Interviewer: What is the target?

Designer: An Fe-S metabolism associated domain-containing protein from Idiomarinaceae, or possibly one domain of it. Our partner for it is a 94-residue minibinder.

Interviewer: The target sequence is: MHSNTHNTIKDGSTPNLGAPSATEILNSLQHMPGWEQRYRYVLELAKTVTPDAVEHNQSHAVRGCEAPVWLRIETTAENTLRYYTDSSSRLIRGLLVILFAPVQNQSPEHMVAFSFEDWLRSCGLQQQLTPSRSNGLFHICQHAKTSAEALL

The starting binder is: MNYENKKEPEKVLKKLYKIAIKMKKAKKKDPKLFEKKLKEFNKVKDKYMGEEDIDFLELFEDFIENPDVTEKSLWSLLMDELDEQLKEYKKKQQ

The predicted pose of the binder on its target:
């Protein structure tokens, strides 16, 4: 009997990105009652993005947000996916760290089945998602899902 | 914005801040006033701001769209962001 279902939060680190795990992010945000505290936490997560983790070229550019966004996807020898993201906006950069944390080092099948809407609801991040920002981030997620589908 | 003189970015942000307050008050009550103020905001933004200033625009968007973001909080965060941009500007000069 398998207890793991889609949208199950994996309690693993993302050692190649230096970012906290999805479980660590969820725990931190659940203890932050106000918009400003959460905003500042997102900016702190932006600092975990390694400079030059993703080249700012057209092959990595993803449309959707007003600020430029770049995404590179790497397949490991174990057929899991690593996502490298960046943005010229520090807020968007931090939101991307949160958005991709639960799918890091997981299978392409996991990414295809994953619900980013449910994840963001669990984090309580609706306060940080204006309509324009929400539309942009979900477009980026769809781009990543399409890339993962191509690997099935 | 021109980060060589700290006073110039602060003046631009103060102008945008005053417009944003009027936009937020009008958003649900007076759509014509909101659109007028949005045009004013965009004229100032287009005249003084470039790609490097996007983080300020994100804060204004949060203020306009989220009732929990107060005027005092917005100004404080804008000044924190200005300090960050000034640090980045100084690094580029080295």
């Amino acid at each position: 009997m398998h207890s793991n279902t889609h949208n199950t939060i994996k309690d693993g680190s993302t050692p190649n990105l230096g970012a906290p795990s999805a479980t660590e992010i969820l725990n931190s945000l659940q203890h932050m009652p106000g918009w400003e505290q959460r905003y500042r936490y997102v900016l702190e997560l932006a600092k975990t993005v390694t400079p030059d983790a993703v080249e700012h070229n057209q092959s990595h550019a993803v449309r959707g947000c007003e600020a430029p966004v770049w995404l590179r996807i790497e397949t490991t020898a174990e057929n899991t996916l690593r996502y490298y993201t960046d943005s010229s906006s520090r807020l968007i950069r931090g939101l991307l760290v949160i958005l991709f944390a639960p799918v890091q080092n997981q299978s392409p099948e996991h990414m295809v089945a994953f619900s980013f809407e449910d994840w963001l609801r669990s984090c309580g991040l609706q306060q940080q998602l204006t309509p324009s920002r929400s539309n942009g981030l979900f477009h980026i997620c769809q781009h990543a899902k399409t890339s993962a589908e191509a690997l099935l | 914005m021109n980060y060589e003189n700290k006073k110039e970015p602060e003046k631009v942000l103060k102008k945008l801040y005053k417009i944003a307050i009027k936009m937020k008050k009008a958003k649900k009550k007076d759509p014509k006033l909101f659109e007028k103020k949005l045009k004013e905001f965009n004229k100032v933004k287009d005249k003084y701001m470039g790609e490097e200033d996007i983080d300020f625009l994100e804060l204004f968007e949060d203020f306009i769209e989220n009732p929990d973001v107060t005027e005092k909080s917005l100004w404080s965060l804008l000044m924190d962001e200005l300090d960050e941009q000034l640090k980045e500007y100084k690094k580029k000069q080295q």

Where is the site?

Designer: The binder's third and fourth helices face a patch of target helices and loops, including Trp35 to Arg40, Ser89 to Ile92, and Gln127 to Arg133. All structures and outcomes here come from computation, not from experimental measurement. Each candidate is compared with the baseline, the best design so far.

Interviewer: Binder loop residue Asp68 only grazes target Gln127. Would Asp68Glu be an upgrade for binding?

Designer: No, the prediction is more of a wash. The longer side chain hydrogen-bonds to Gln127, but binder Glu58 loses its hydrogen bond to target Ser89. The baseline stays.

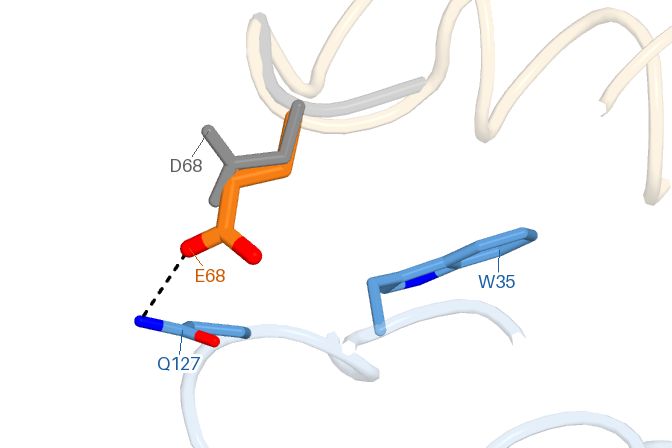
Asp68Glu near target Trp35 and Gln127, with the old side chain gray, the new one orange and target residues blue. In every panel, a dashed line is a polar contact in that particular model; only those that persist from model to model count as bonds in the text.

Interviewer: Binder loop residue Asn66 hydrogen-bonds to the backbone of target Gln127. What does Asn66Phe, together with Asp68Glu, do to affinity?

Designer: It raises predicted affinity, and both changes enter the baseline. Phe66 lies along target Gln127, Gln128, Leu129 and Thr130, while Glu68 rests against target Trp35. Binder Ser76 and Leu77 pick up target Arg40, though binder Glu58 lets go of target Arg133. Since Asp68Glu alone makes little difference, the ring's broader coverage is the likelier cause.

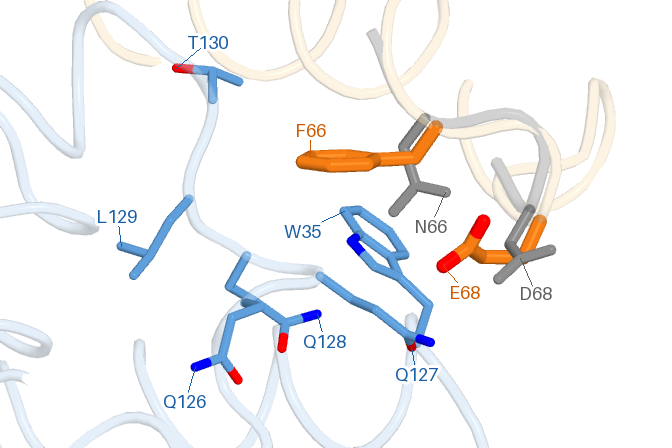
Asn66Phe and Asp68Glu with target Trp35 and Gln126 through Thr130.

Interviewer: Glu65, in the binder's third helix, sits against target Thr130. Is Glu65Tyr deleterious?

Designer: Yes, severely so in the prediction. The binder adopts a different pose, in which Tyr65 has no stable target contact. The bulky ring may not fit the original arrangement.

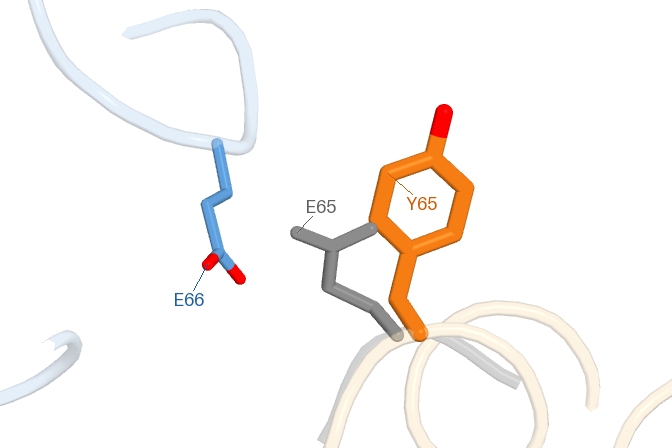
Glu65Tyr and target Glu66, with the old binder overlaid on the new pose.

Interviewer: In the same helix, Glu58 hydrogen-bonds to target Ser89. Does the Glu58Tyr variant bind more tightly than the baseline?

Designer: Yes, it is predicted to, and it becomes the baseline. Tyr58 packs against target Leu91, Ile92 and Arg133, with a backbone hydrogen bond to that arginine. Binder Asp55 gains hydrogen bonds to Ser89 and the Leu91 backbone. A ring probably suits those greasy side chains better than a carboxylate does.

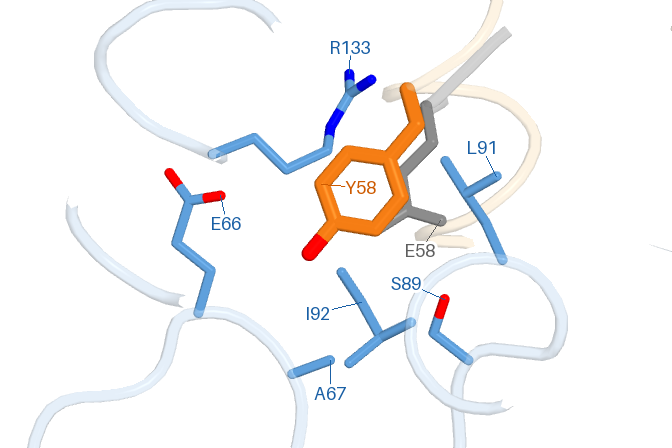
Glu58Tyr among target Ser89, Leu91, Ile92 and Arg133.

Interviewer: Asp62, one turn along, touches target Trp35 and forms a salt bridge with target Arg133. What is the expected outcome of Asp62Leu?

Designer: Binding is likely impaired. Leucine reaches target Trp35, Tyr39, Gln128 and Leu129, but the salt bridge goes, as does binder Tyr58's hydrogen bond to Arg133. The charge pair seems worth more than the added packing.

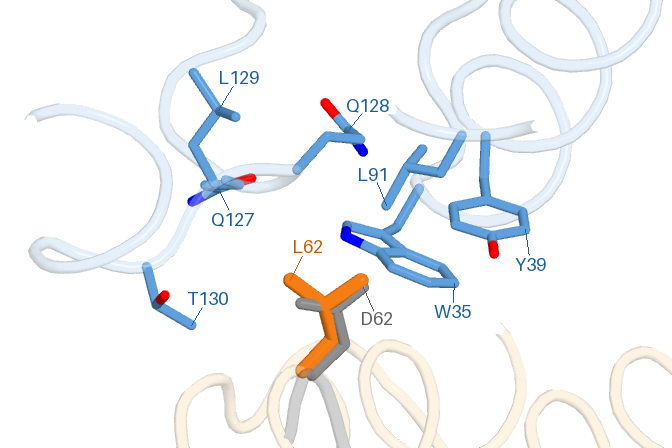
Asp62Leu with target Trp35, Tyr39, Gln128 and Leu129.

Interviewer: Binder loop residue Asn5 has no steady target contact, and Tyr58 lies against target Leu91, Ile92 and Arg133. Would Asn5Glu with Tyr58Phe be an upgrade?

Designer: No, the computed result is about even, so we keep the baseline. Glu5 makes no lasting contact either. Phe58 preserves the tyrosine's contacts and adds target Glu66, suggesting that the ring matters and the hydroxyl is dispensable.

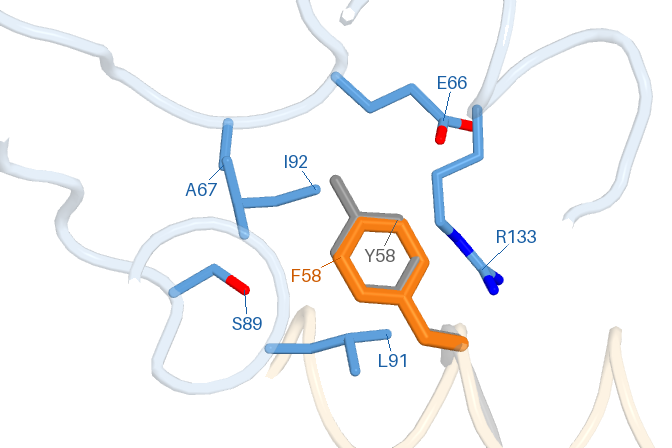
Tyr58Phe with target Glu66, Leu91, Ile92 and Arg133.

Interviewer: Leu59, in the third helix, leans on target Tyr39, and binder Asp62 pairs with target Arg133. What do Leu59Glu and Asp62Lys together do to affinity?

Designer: They sharply reduce predicted affinity. Glu59 hydrogen-bonds to Tyr39, and Lys62 touches target Trp35 and Tyr39 and bonds to the target's Gln128 backbone. But the salt bridge is gone, and a nonpolar contact now carries a charge. Either could hurt, and this candidate cannot separate them.

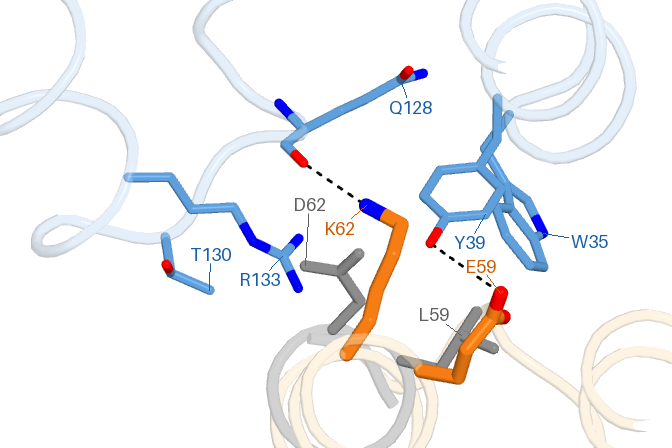
Leu59Glu and Asp62Lys near target Trp35, Tyr39, Gln128 and Arg133.

Interviewer: Ile54, in the third helix, rests on target Ser89. Ser73, in the fourth, hydrogen-bonds to target Glu36. Is Ile54His with Ser73Tyr deleterious?

Designer: Yes, the modelled loss is large. His54 bonds to the backbone of target Glu66 and touches target Ala67. Tyr73 packs against target Trp35 and Glu36 without the serine's hydrogen bond, and binder Leu77 loses Glu36. Crowding is plausible, but neither change is tested alone.

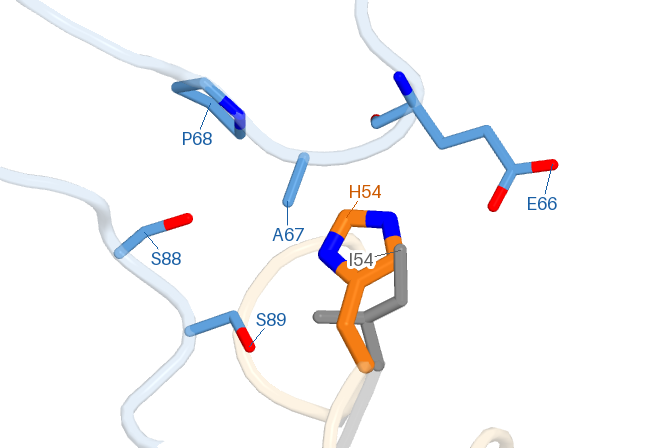
Ile54His near target Glu66, Ala67 and Ser89.

Interviewer: Glu84, in the fourth helix, lies against target Arg90. Does the Glu84Trp variant bind more tightly?

Designer: No, about as tightly, by prediction. Tryptophan also lies against Arg90 and finds no other partner, so its extra bulk apparently buys nothing.

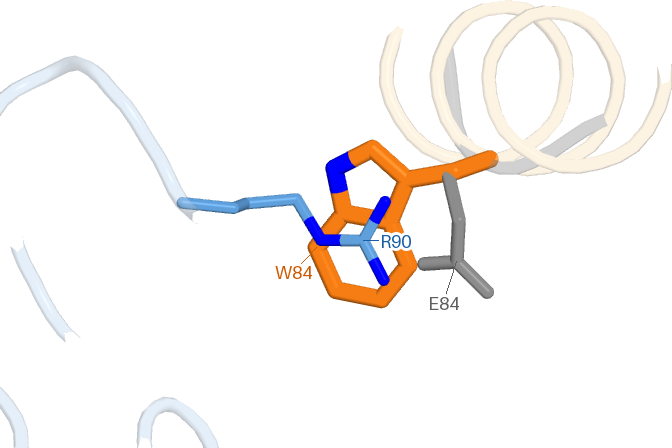
Glu84Trp beside target Arg90.

Interviewer: Binder Phe66 covers target Gln127 through Thr130. Leu77, in the fourth helix, contacts target Trp35, Glu36, Tyr39 and Arg40. What should we expect from Phe66Asp with Leu77Phe?

Designer: Probably weaker binding than the baseline. Phe77 keeps the leucine's partners, but Asp66 touches only Gln127, and binder Tyr58 shifts off target Arg133. The lost loop coverage is a reasonable suspect, though Phe77 may contribute.

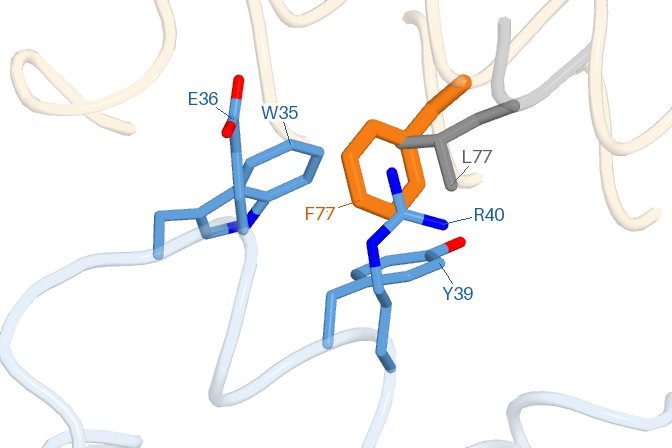
Leu77Phe with target Trp35, Glu36, Tyr39 and Arg40.

Interviewer: Return to binder Tyr58, on target Leu91, Ile92 and Arg133, and binder Leu59, on target Tyr39. Would Tyr58His with Leu59Phe be an upgrade?

Designer: No, a predicted downgrade. His58 keeps Leu91 and Ile92 and hydrogen-bonds to target Ser89, but loses Arg133. Phe59 touches Tyr39 and target Leu43. The smaller, more polar ring at 58 may serve less well, although the blame could be shared.

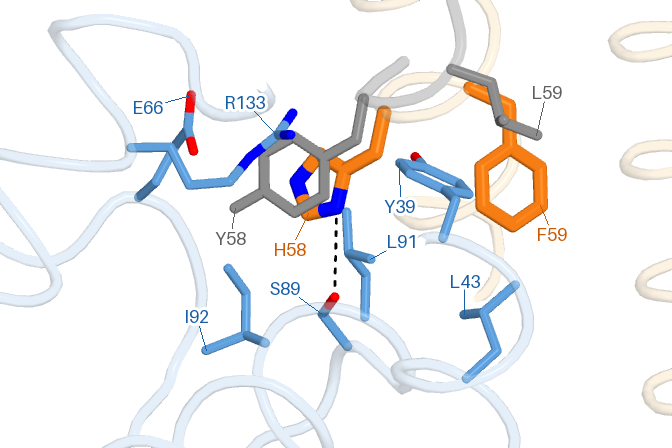
Tyr58His and Leu59Phe with target Tyr39, Leu43, Ser89, Leu91, Ile92 and Arg133.

Interviewer: Binder Asn5 has no regular partner on the target. What does Asn5Glu alone do to affinity?

Designer: It leaves predicted affinity essentially alone. Glu5 also stays clear of the interface, which fits reading the earlier Tyr58Phe change as neutral in itself.

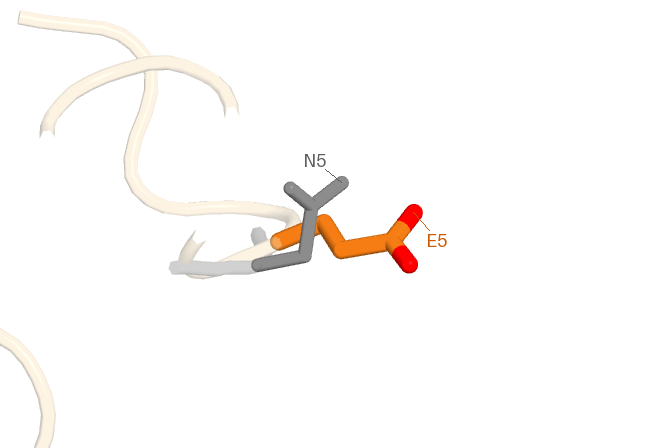
Asn5Glu, with no target residue near enough to draw.

Interviewer: Binder Leu59 packs against target Tyr39. Is Leu59Ser deleterious?

Designer: Yes, according to the model. Serine hydrogen-bonds to Tyr39 but gives up the packing, and binder Tyr58 slides from target Arg133 toward Ser134 and Asn135. A small polar group seems a poor substitute for leucine against that aromatic ring.

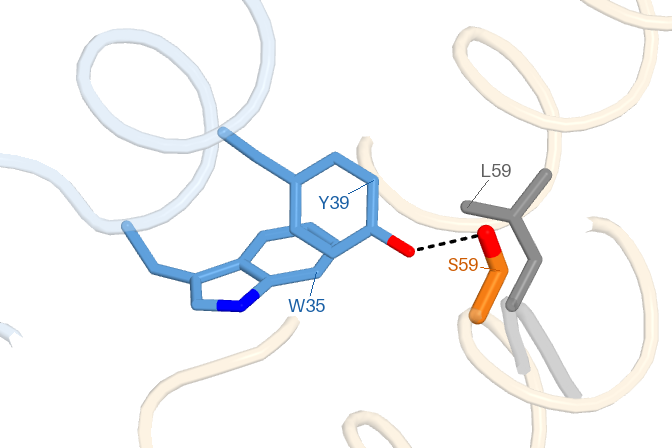
Leu59Ser near target Trp35 and Tyr39.

Interviewer: Binder Phe66 spans target Gln127 through Thr130. Does the Phe66Lys variant bind more tightly?

Designer: No, predicted binding is much the same, and phenylalanine stays. Lysine lies against target Gln128 and hydrogen-bonds to the backbones of Gln127 and Leu129. So aromaticity appears optional here, provided the side chain engages several residues of this stretch.

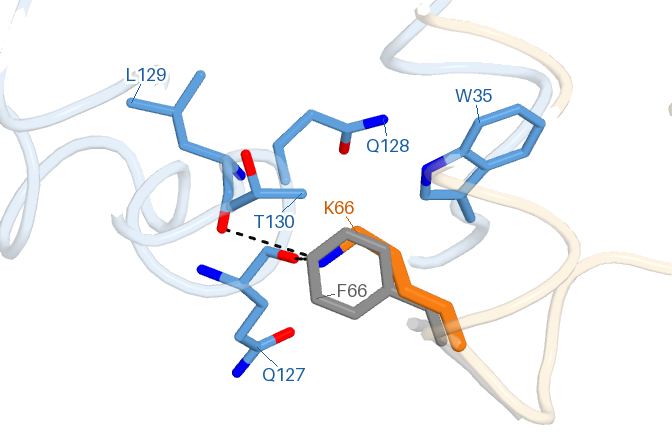
Phe66Lys with target Trp35 and Gln127 through Thr130.

Interviewer: Binder Glu84 touches target Arg90. What is the expected outcome of Glu84Arg?

Designer: Binding is likely impaired. Arg84 still touches Arg90, but brings two positive charges together, and binder Tyr58 loses its backbone hydrogen bond to target Arg133. Since uncharged tryptophan is tolerated, repulsion is a better explanation than loss of the acid.

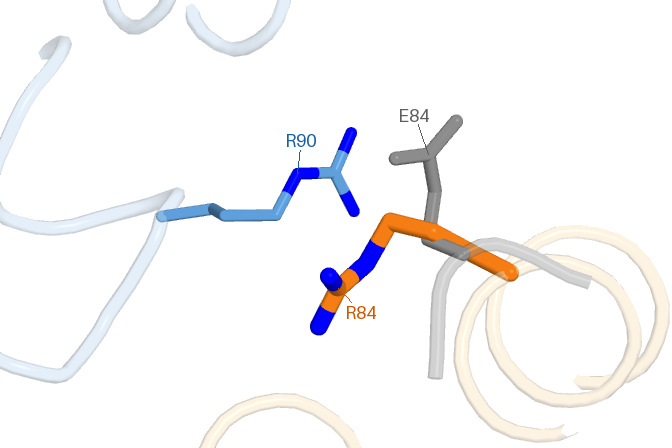
Glu84Arg beside target Arg90.

Interviewer: In this baseline, Ser76 of the fourth helix only brushes target Arg40. Would Ser76His be an upgrade?

Designer: No, it computes as a wash. Histidine forms no persistent target contact, and there is apparently little to lose here.

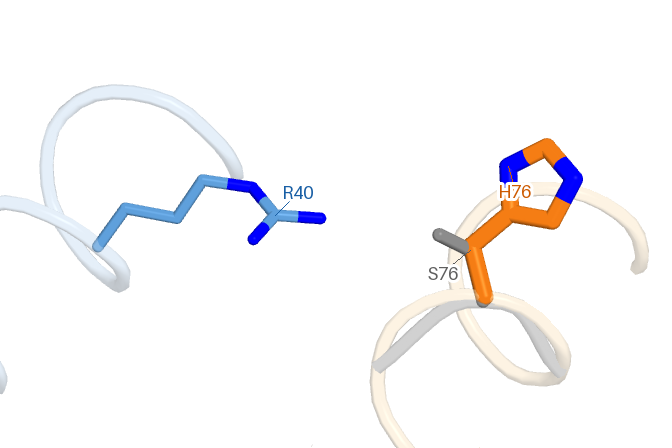
Ser76His near target Arg40.

Interviewer: Asp80, in the same helix, makes a salt bridge with target Arg40. What does Asp80Ser do to affinity?

Designer: Predicted affinity hardly moves, so the baseline stands. Serine scarcely reaches Arg40, and the contacts don't explain why losing this bridge costs so little.

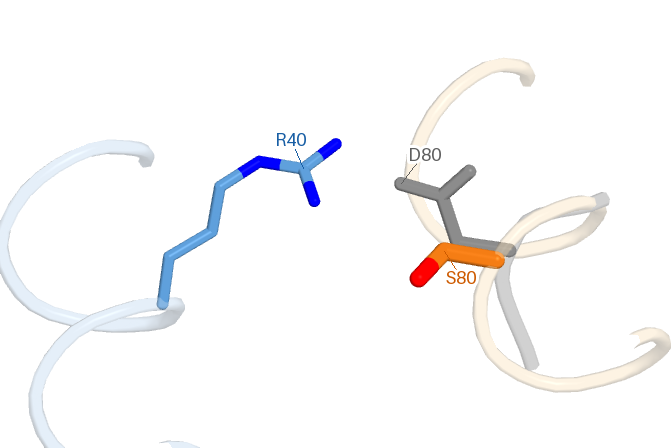
Asp80Ser near target Arg40.

Interviewer: Which design comes out best overall?

Designer: The one carrying Glu58Tyr, Asn66Phe and Asp68Glu. It is predicted to bind far better than the start, with a confidently modelled interface. Its sequence is: MNYENKKEPEKVLKKLYKIAIKMKKAKKKDPKLFEKKLKEFNKVKDKYMGEEDIDFLYLFEDFIEFPEVTEKSLWSLLMDELDEQLKEYKKKQQ

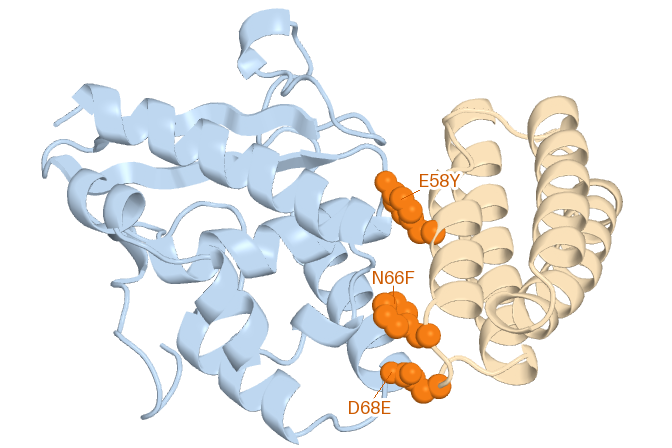
The final complex, target pale blue and binder pale orange, with side chains that differ from the start shown as orange spheres.

Interviewer: So what does this target want from a binder?

Designer: The predictions favor tyrosine or phenylalanine at binder position 58, against target Leu91, Ile92 and Arg133, and a far-reaching side chain at 66, phenylalanine or lysine, along the stretch from target Gln127. They favor leucine at 59 against target Tyr39, and aspartate at 62 paired with Arg133. Binder Asp55, Leu77 and Glu81 also contact the target, but their individual worth is untested.

Binder positions 5, 68, 76 and 80 tolerate the changes tried. The predictions argue against tyrosine at 65, serine at 59, removing the acid at 62, and a positive charge at 84 beside target Arg90. They also disfavor enlarging 54 and 73 together. Extra contacts alone are no guarantee, and several of the candidates predicted to be weaker share a loosened hold on target Arg133.